The target is the NIF system FeS cluster assembly NifU N-terminal domain-containing protein.

Target sequence: MEKGIPSDMYREHILELYKSPSNFGTLKNPSHESTEYNSVCGDEITIQLLIKNKVVKDIKFSGSGCVISTVSASLLTDKIKGMSPEDVKELSNKDILKLLKIKITPARIKCALLSLEAAKKALK

Starting minibinder: DDEARIFLLLFFPNEREAERLYRLYRRDRAAFAREMRRNYEEYIAQGGDDDDSFDEFLAFFERIFAEEFEAYLRARQ

Predicted structure:
Amino acid sequence: MEKGIPSDMYREHILELYKSPSNFGTLKNPSHESTEYNSVCGDEITIQLLIKNKVVKDIKFSGSGCVISTVSASLLTDKIKGMSPEDVKELSNKDILKLLKIKITPARIKCALLSLEAAKKALK
Amino acid sequence: DDEARIFLLLFFPNEREAERLYRLYRRDRAAFAREMRRNYEEYIAQGGDDDDSFDEFLAFFERIFAEEFEAYLRARQ
Repeated sequence: MEKGIPSDMYREHILELYKSPSNFGTLKNPSHESTEYNSVCGDEITIQLLIKNKVVKDIKFSGSGCVISTVSASLLTDKIKGMSPEDVKELSNKDILKLLKIKITPARIKCALLSLEAAKKALK
Repeated sequence: DDEARIFLLLFFPNEREAERLYRLYRRDRAAFAREMRRNYEEYIAQGGDDDDSFDEFLAFFERIFAEEFEAYLRARQ
């Protein structure tokens, strides 16, 4: 069984995403924004989107997060860029967990899903 | 080393919980499997990936403990 088993190259990729996350920062003129907070571990993530011509033209995340929330946000924001707002609203927990390609304990789930929650709330 | 610790914190909320589960894995595999079944059921209940079977979930963490965790312990010493 090889599905979901980390390799040395995937391990290095995840560590690099934590150290230098994709799409980390702020947008100058976002069209949509939300901040979500996980009170258990103190994680806080702000998602900013720029929607133009019915697509996500740009997206940034910022805040303070643990390893899993930061890596998840980096992967999710890469996926969301170029999507329609309707398609973003239809993303499921399963979709973001599959981007991680790992199994996690239930204690990690709220952290892993924080950016998805923020992206969806930004579009309400 | 910090990288080994960071990698484990993807899966577990803290080092103490990772170490507790590792000791259970080593000491009593039946008790470990029972605890991992509770973890799996909660993972699914909280919106985890329902394409994952319990056997796949268990095997993943058994692999982590067999292959990665001893390197973490050596780096910490």

All structures and binding effects described here are computed predictions, not measurements.

The first mutant has arginine in place of the binder's Gln46, glycine in place of Asp50 and leucine in place of Ile64. Judged against the parent, here the starting design, its predicted hold is looser. Arg46 gains a hydrogen bond to the backbone of target Pro106, but Gly50 loses a salt bridge to target Lys94, and Leu64 leaves target Pro6. The losses may outweigh the gain.

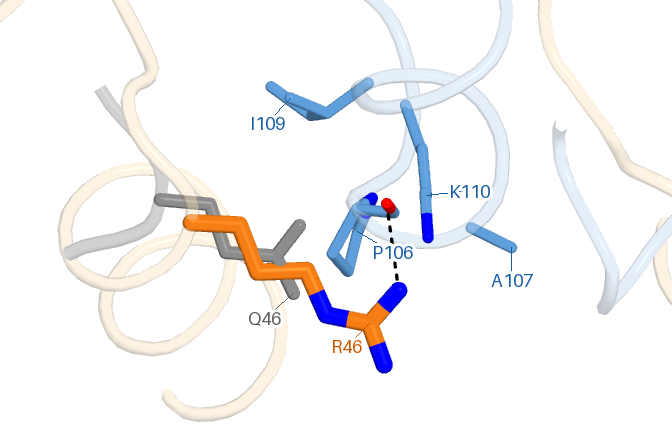
Arginine (orange) in place of Gln46 (gray), with target Pro106 and Ile109 in blue. Only one of the repeated predictions is pictured each time, with dashes for its possible hydrogen bonds; the text follows the consensus of the predictions, so the two can differ.

Next come histidine in place of Phe7 and glutamine in place of Tyr43. Predicted affinity diminishes. In helix 1, His7 loses target Pro6; in helix 3, Gln43 trades target Ile109 for Thr105. Binder Phe11 also loses its hydrogen bonds to target Thr105. These polar replacements probably cover nonpolar surface less well.

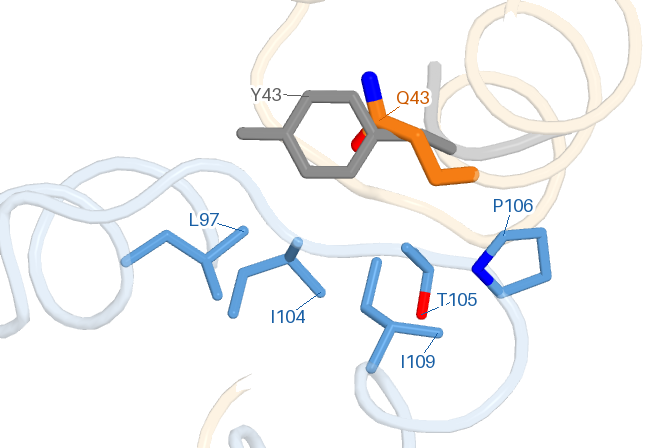
Glutamine in place of Tyr43, with target Ile104, Pro106 and Ile109.

With tyrosine in place of Phe7 and histidine in place of Tyr43, computed affinity declines relative to the parent. Tyr7 exchanges target Pro6 for Leu15. His43 hydrogen-bonds to the backbone of target Ile104 but stops packing against Ile104 and Pro106, apparently a poor trade.

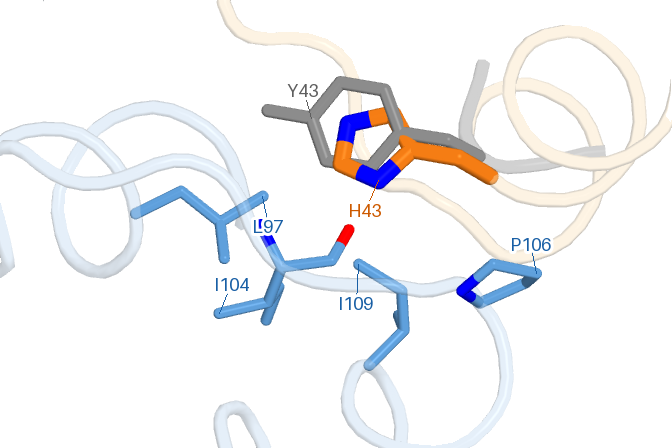
Histidine in place of Tyr43, with target Ile104 and Pro106.

Threonine in place of Asp49, glutamate in place of Asp50 and methionine in place of Phe61 give a far looser predicted hold. In the parent, these loop aspartates pair with target Lys98 and Lys94, while Phe61 rests against target Lys103, Ile104 and Thr105. The mutant cannot be placed reliably, so the cause remains unclear.

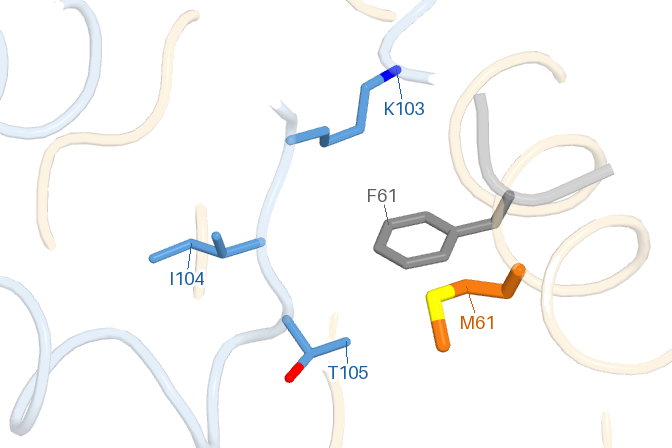
Methionine in place of Phe61, with target Lys103, Ile104 and Thr105.

With phenylalanine in place of Glu42 and serine in place of Asp50, expected affinity is diminished. Phe42 touches target Pro106 just as glutamate does, while neutral Ser50 gives up the salt bridge to target Lys94. As with glycine here, the missing charge is a plausible cost.

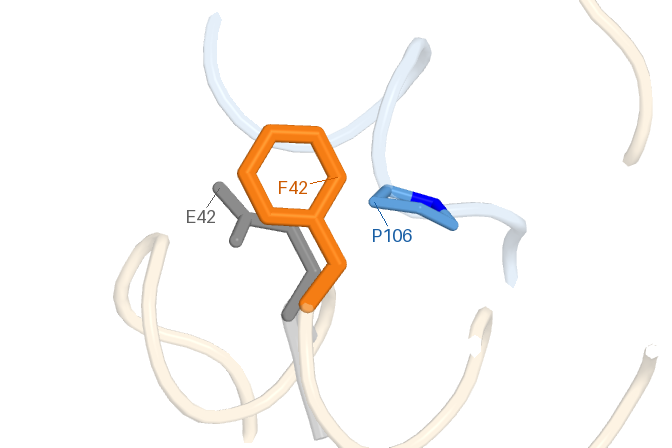
Phenylalanine in place of Glu42, with target Pro106.

Another mutant combines glutamine in place of Ala4, glutamate in place of Phe11 and valine in place of Gln46. Computed affinity declines sharply, and no trustworthy pose emerges. The parent's Phe11 and Gln46 contact target Ile102 and Ile109, respectively. A charge beside nonpolar Ile102 could be costly, though that mutation is not tested alone.

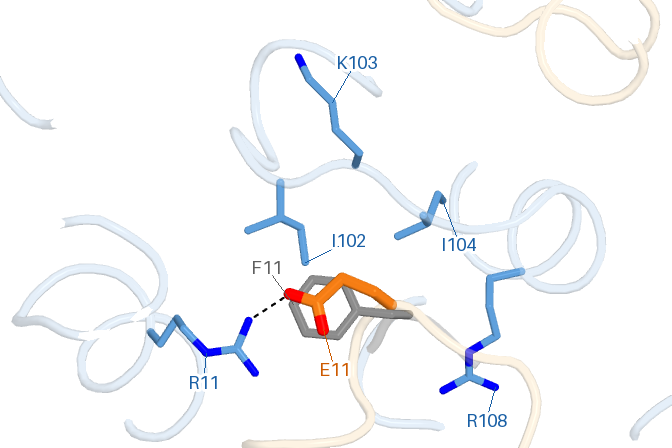
Glutamate in place of Phe11, with target Ile102 and Ile104.

Now take glutamine in place of Asn39, tyrosine in place of Phe60 and arginine in place of Ala71. The predicted hold is firmer, and this mutant becomes the parent. Gln39 stays against target Pro106. In helix 4, Tyr60 keeps most of the old ring's packing and adds hydrogen bonds to the backbone of target Gly4 and Lys103. Arg71 reaches target Asp8 for a new salt bridge, despite the like charge of target Arg11. Any of the three may contribute.

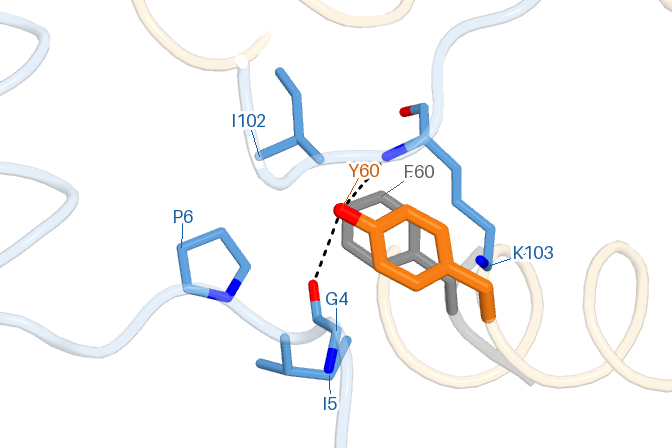
Tyrosine in place of Phe60, with target Gly4, Ile102 and Lys103.

With valine in place of Glu3 and phenylalanine in place of Tyr43, predicted affinity is greatly diminished. Both keep their packing partners, but Val3 cannot form the salt bridge to target Lys19, and several polar contacts vanish elsewhere. The lost charge may matter, as may the missing tyrosine hydroxyl.

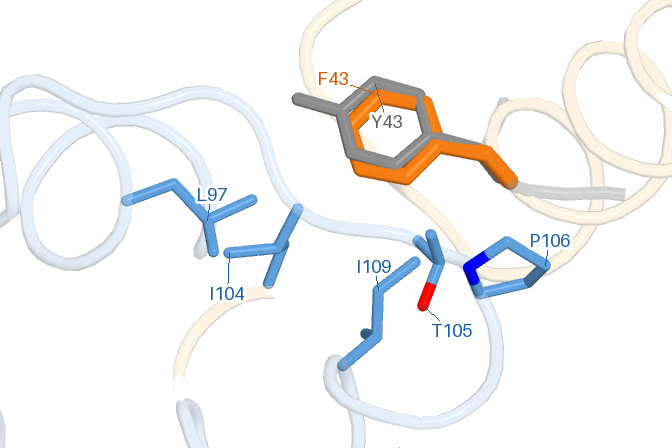
Phenylalanine in place of Tyr43, with target Pro106 and Ile109.

Tryptophan in place of Phe57 and glutamate in place of Tyr60 lower computed affinity steeply. Trp57 settles against target Lys103, but Glu60 loses both hydrogen bonds and the packing against target Gly4, Ile5 and Ile102. This largely nonpolar patch seems to prefer a ring to a carboxylate.

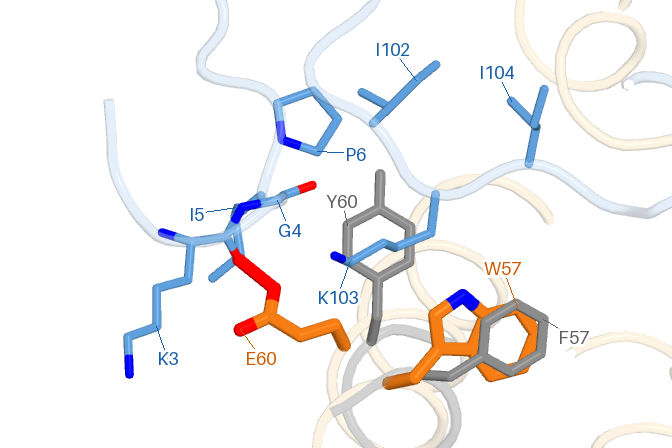
Glutamate in place of Tyr60 and tryptophan in place of Phe57, with target Ile5, Ile102 and Lys103.

Leucine in place of Phe11 and glutamate in place of Arg63 make the modelled hold firmer, and both carry forward. Leu11 preserves the packing against target Ile102 and the backbone hydrogen bonds to Thr105, while Glu63 still touches target Ile5. The contacts do not readily explain the gain, though added negative charge may suit this lysine-rich target.

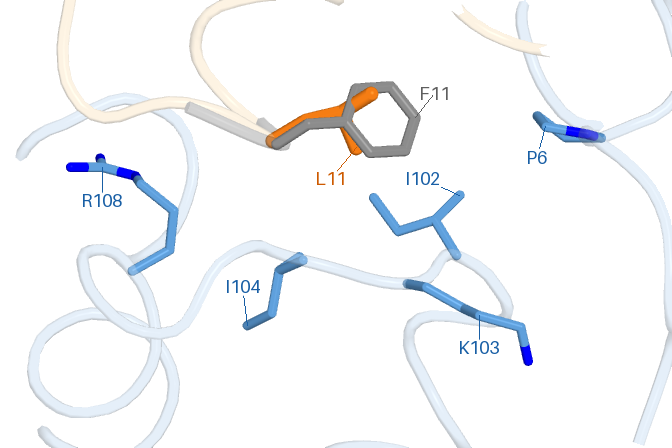
Leucine in place of Phe11, with target Pro6 and Ile102.

With isoleucine in place of Leu11, phenylalanine in place of Gln39 and lysine in place of Glu42, predicted affinity is roughly retained, and the parent stays. Ile11 loses target Ile102 but keeps its backbone bonds. Phe39 and Lys42 still meet target Pro106, and Phe39 adds target Thr105, perhaps offsetting the loss.

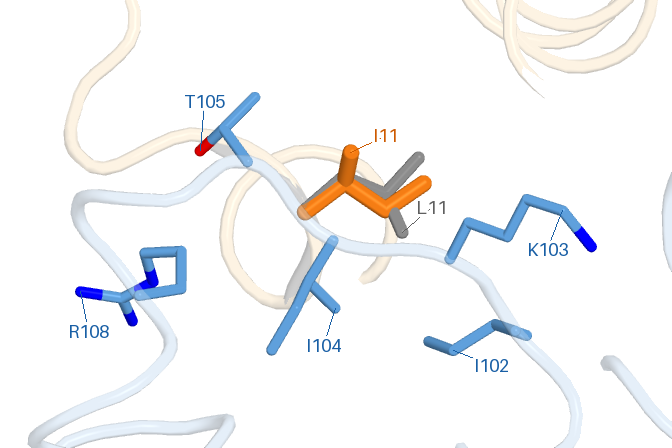
Isoleucine in place of Leu11, with target Ile102 and Thr105.

Next are methionine in place of Ile6 and glutamine in place of Asp49. Computed affinity declines. Met6 keeps target Tyr18 but loses Leu15 and Val67, suggesting that a branched side chain fits better. Gln49 cannot form the salt bridge to target Lys98, and binder Asp50 also loses its bridge to target Lys94.

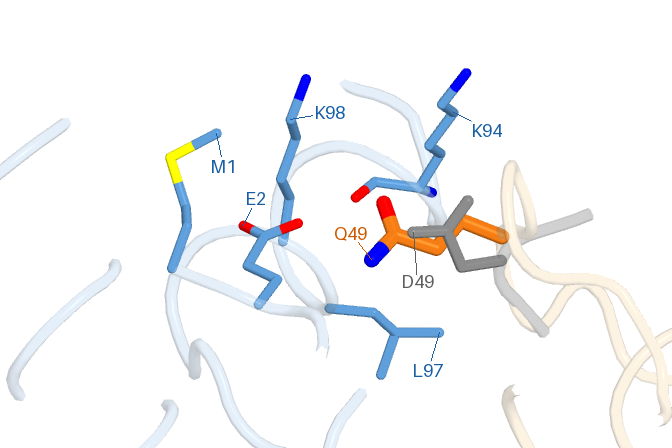
Glutamine in place of Asp49, with target Lys94 and Lys98.

Arginine in place of Leu9 and proline in place of Glu63 leave the predicted hold far looser. Arg9 keeps the backbone bond to target Arg108, but Pro63 only grazes target Ile5, and binder Leu11 loses a backbone bond to target Thr105. Proline lacks the amide hydrogen a helix relies on and may distort helix 4.

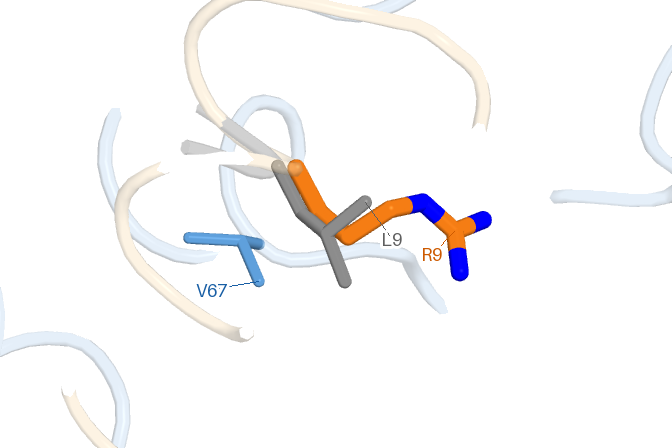
Arginine in place of Leu9, with target Val67.

With methionine in place of Glu42, valine in place of Tyr43 and phenylalanine in place of Gly48, expected affinity is greatly diminished. Met42 leaves target Pro106, Val43 keeps its partners, and Phe48 reaches target Asn93, Ile109 and Leu113. Contacts fade in helix 1, so a bulky residue replacing the loop glycine may shift the binder.

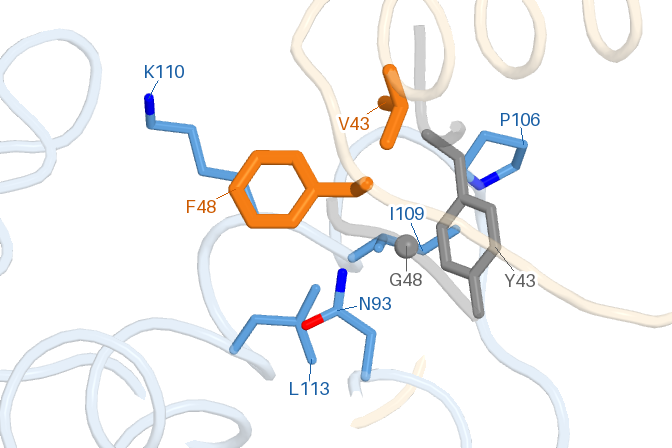
Valine in place of Tyr43 and phenylalanine in place of Gly48, with the parent overlaid on the new pose beside target Asn93, Ile109 and Leu113.

With alanine in place of Leu10 and glutamate in place of Ala75, computed affinity improves, giving a new parent. Ala10 keeps target Val67 but sheds Ile68, Val71 and Ile102, and position 75 still makes no lasting contact. Binder Leu9 and Tyr60 lose hydrogen bonds, while Phe7 gains target Ile102 and Glu3 gains a salt bridge to target Arg11. The smaller residue may let helix 1 settle differently, though neither mutation is tested alone.

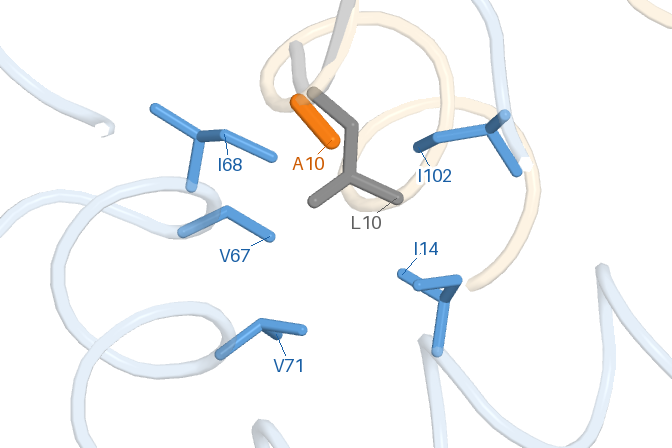
Alanine in place of Leu10, with target Val67, Ile68 and Ile102.

Asparagine in place of Ala4 and valine in place of Ile6 loosen the predicted hold. Val6 keeps the same partners, and Asn4 gains a hydrogen bond to target Arg11. However, binder Glu3 loses its salt bridge to that arginine and Glu68 its packing against it, so the new bond may displace better interactions.

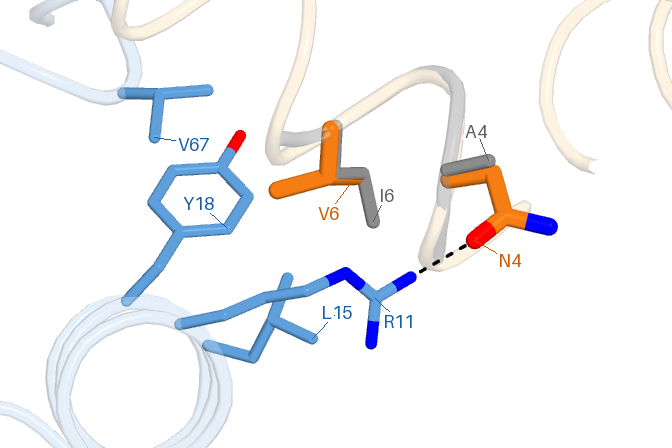
Valine in place of Ile6 and asparagine in place of Ala4, with target Arg11, Leu15 and Tyr18.

The best design carries Ala10, Leu11, Gln39, Tyr60, Glu63, Arg71 and Glu75. It is predicted to bind far better than the start, with a confidently modelled interface.

Final sequence: DDEARIFLLALFPNEREAERLYRLYRRDRAAFAREMRRQYEEYIAQGGDDDDSFDEFLAYFEEIFAEEFERYLRERQ

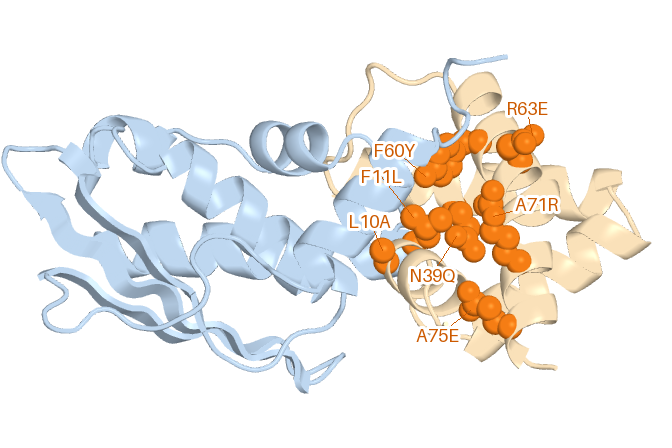
The final complex, with the target pale blue, the binder pale orange and side chains that differ from the start as orange spheres.

The predictions favor a binder with a nonpolar center: Ile6 against target Leu15, Tyr18 and Val67; Phe7 and Leu11 against target Ile102; Tyr43 over target Pro106 and Ile109; and aromatic rings at positions 60 and 61 beside target Lys103. Binder position 10 can be small, while position 11 should keep its backbone bonds to target Thr105. Around this center they favor acids, with Glu3 facing target Arg11 and Lys19, and the loop from Asp49 to Asp52 facing target Lys94, Lys98 and Lys103.

Mutants fare worse when they neutralize Glu3, Asp49 or Asp50, replace Tyr43, put glutamate at position 11 or 60, add bulk at Gly48 or bring proline into helix 4. Because every mutant combines several mutations, each of these preferences remains an inference.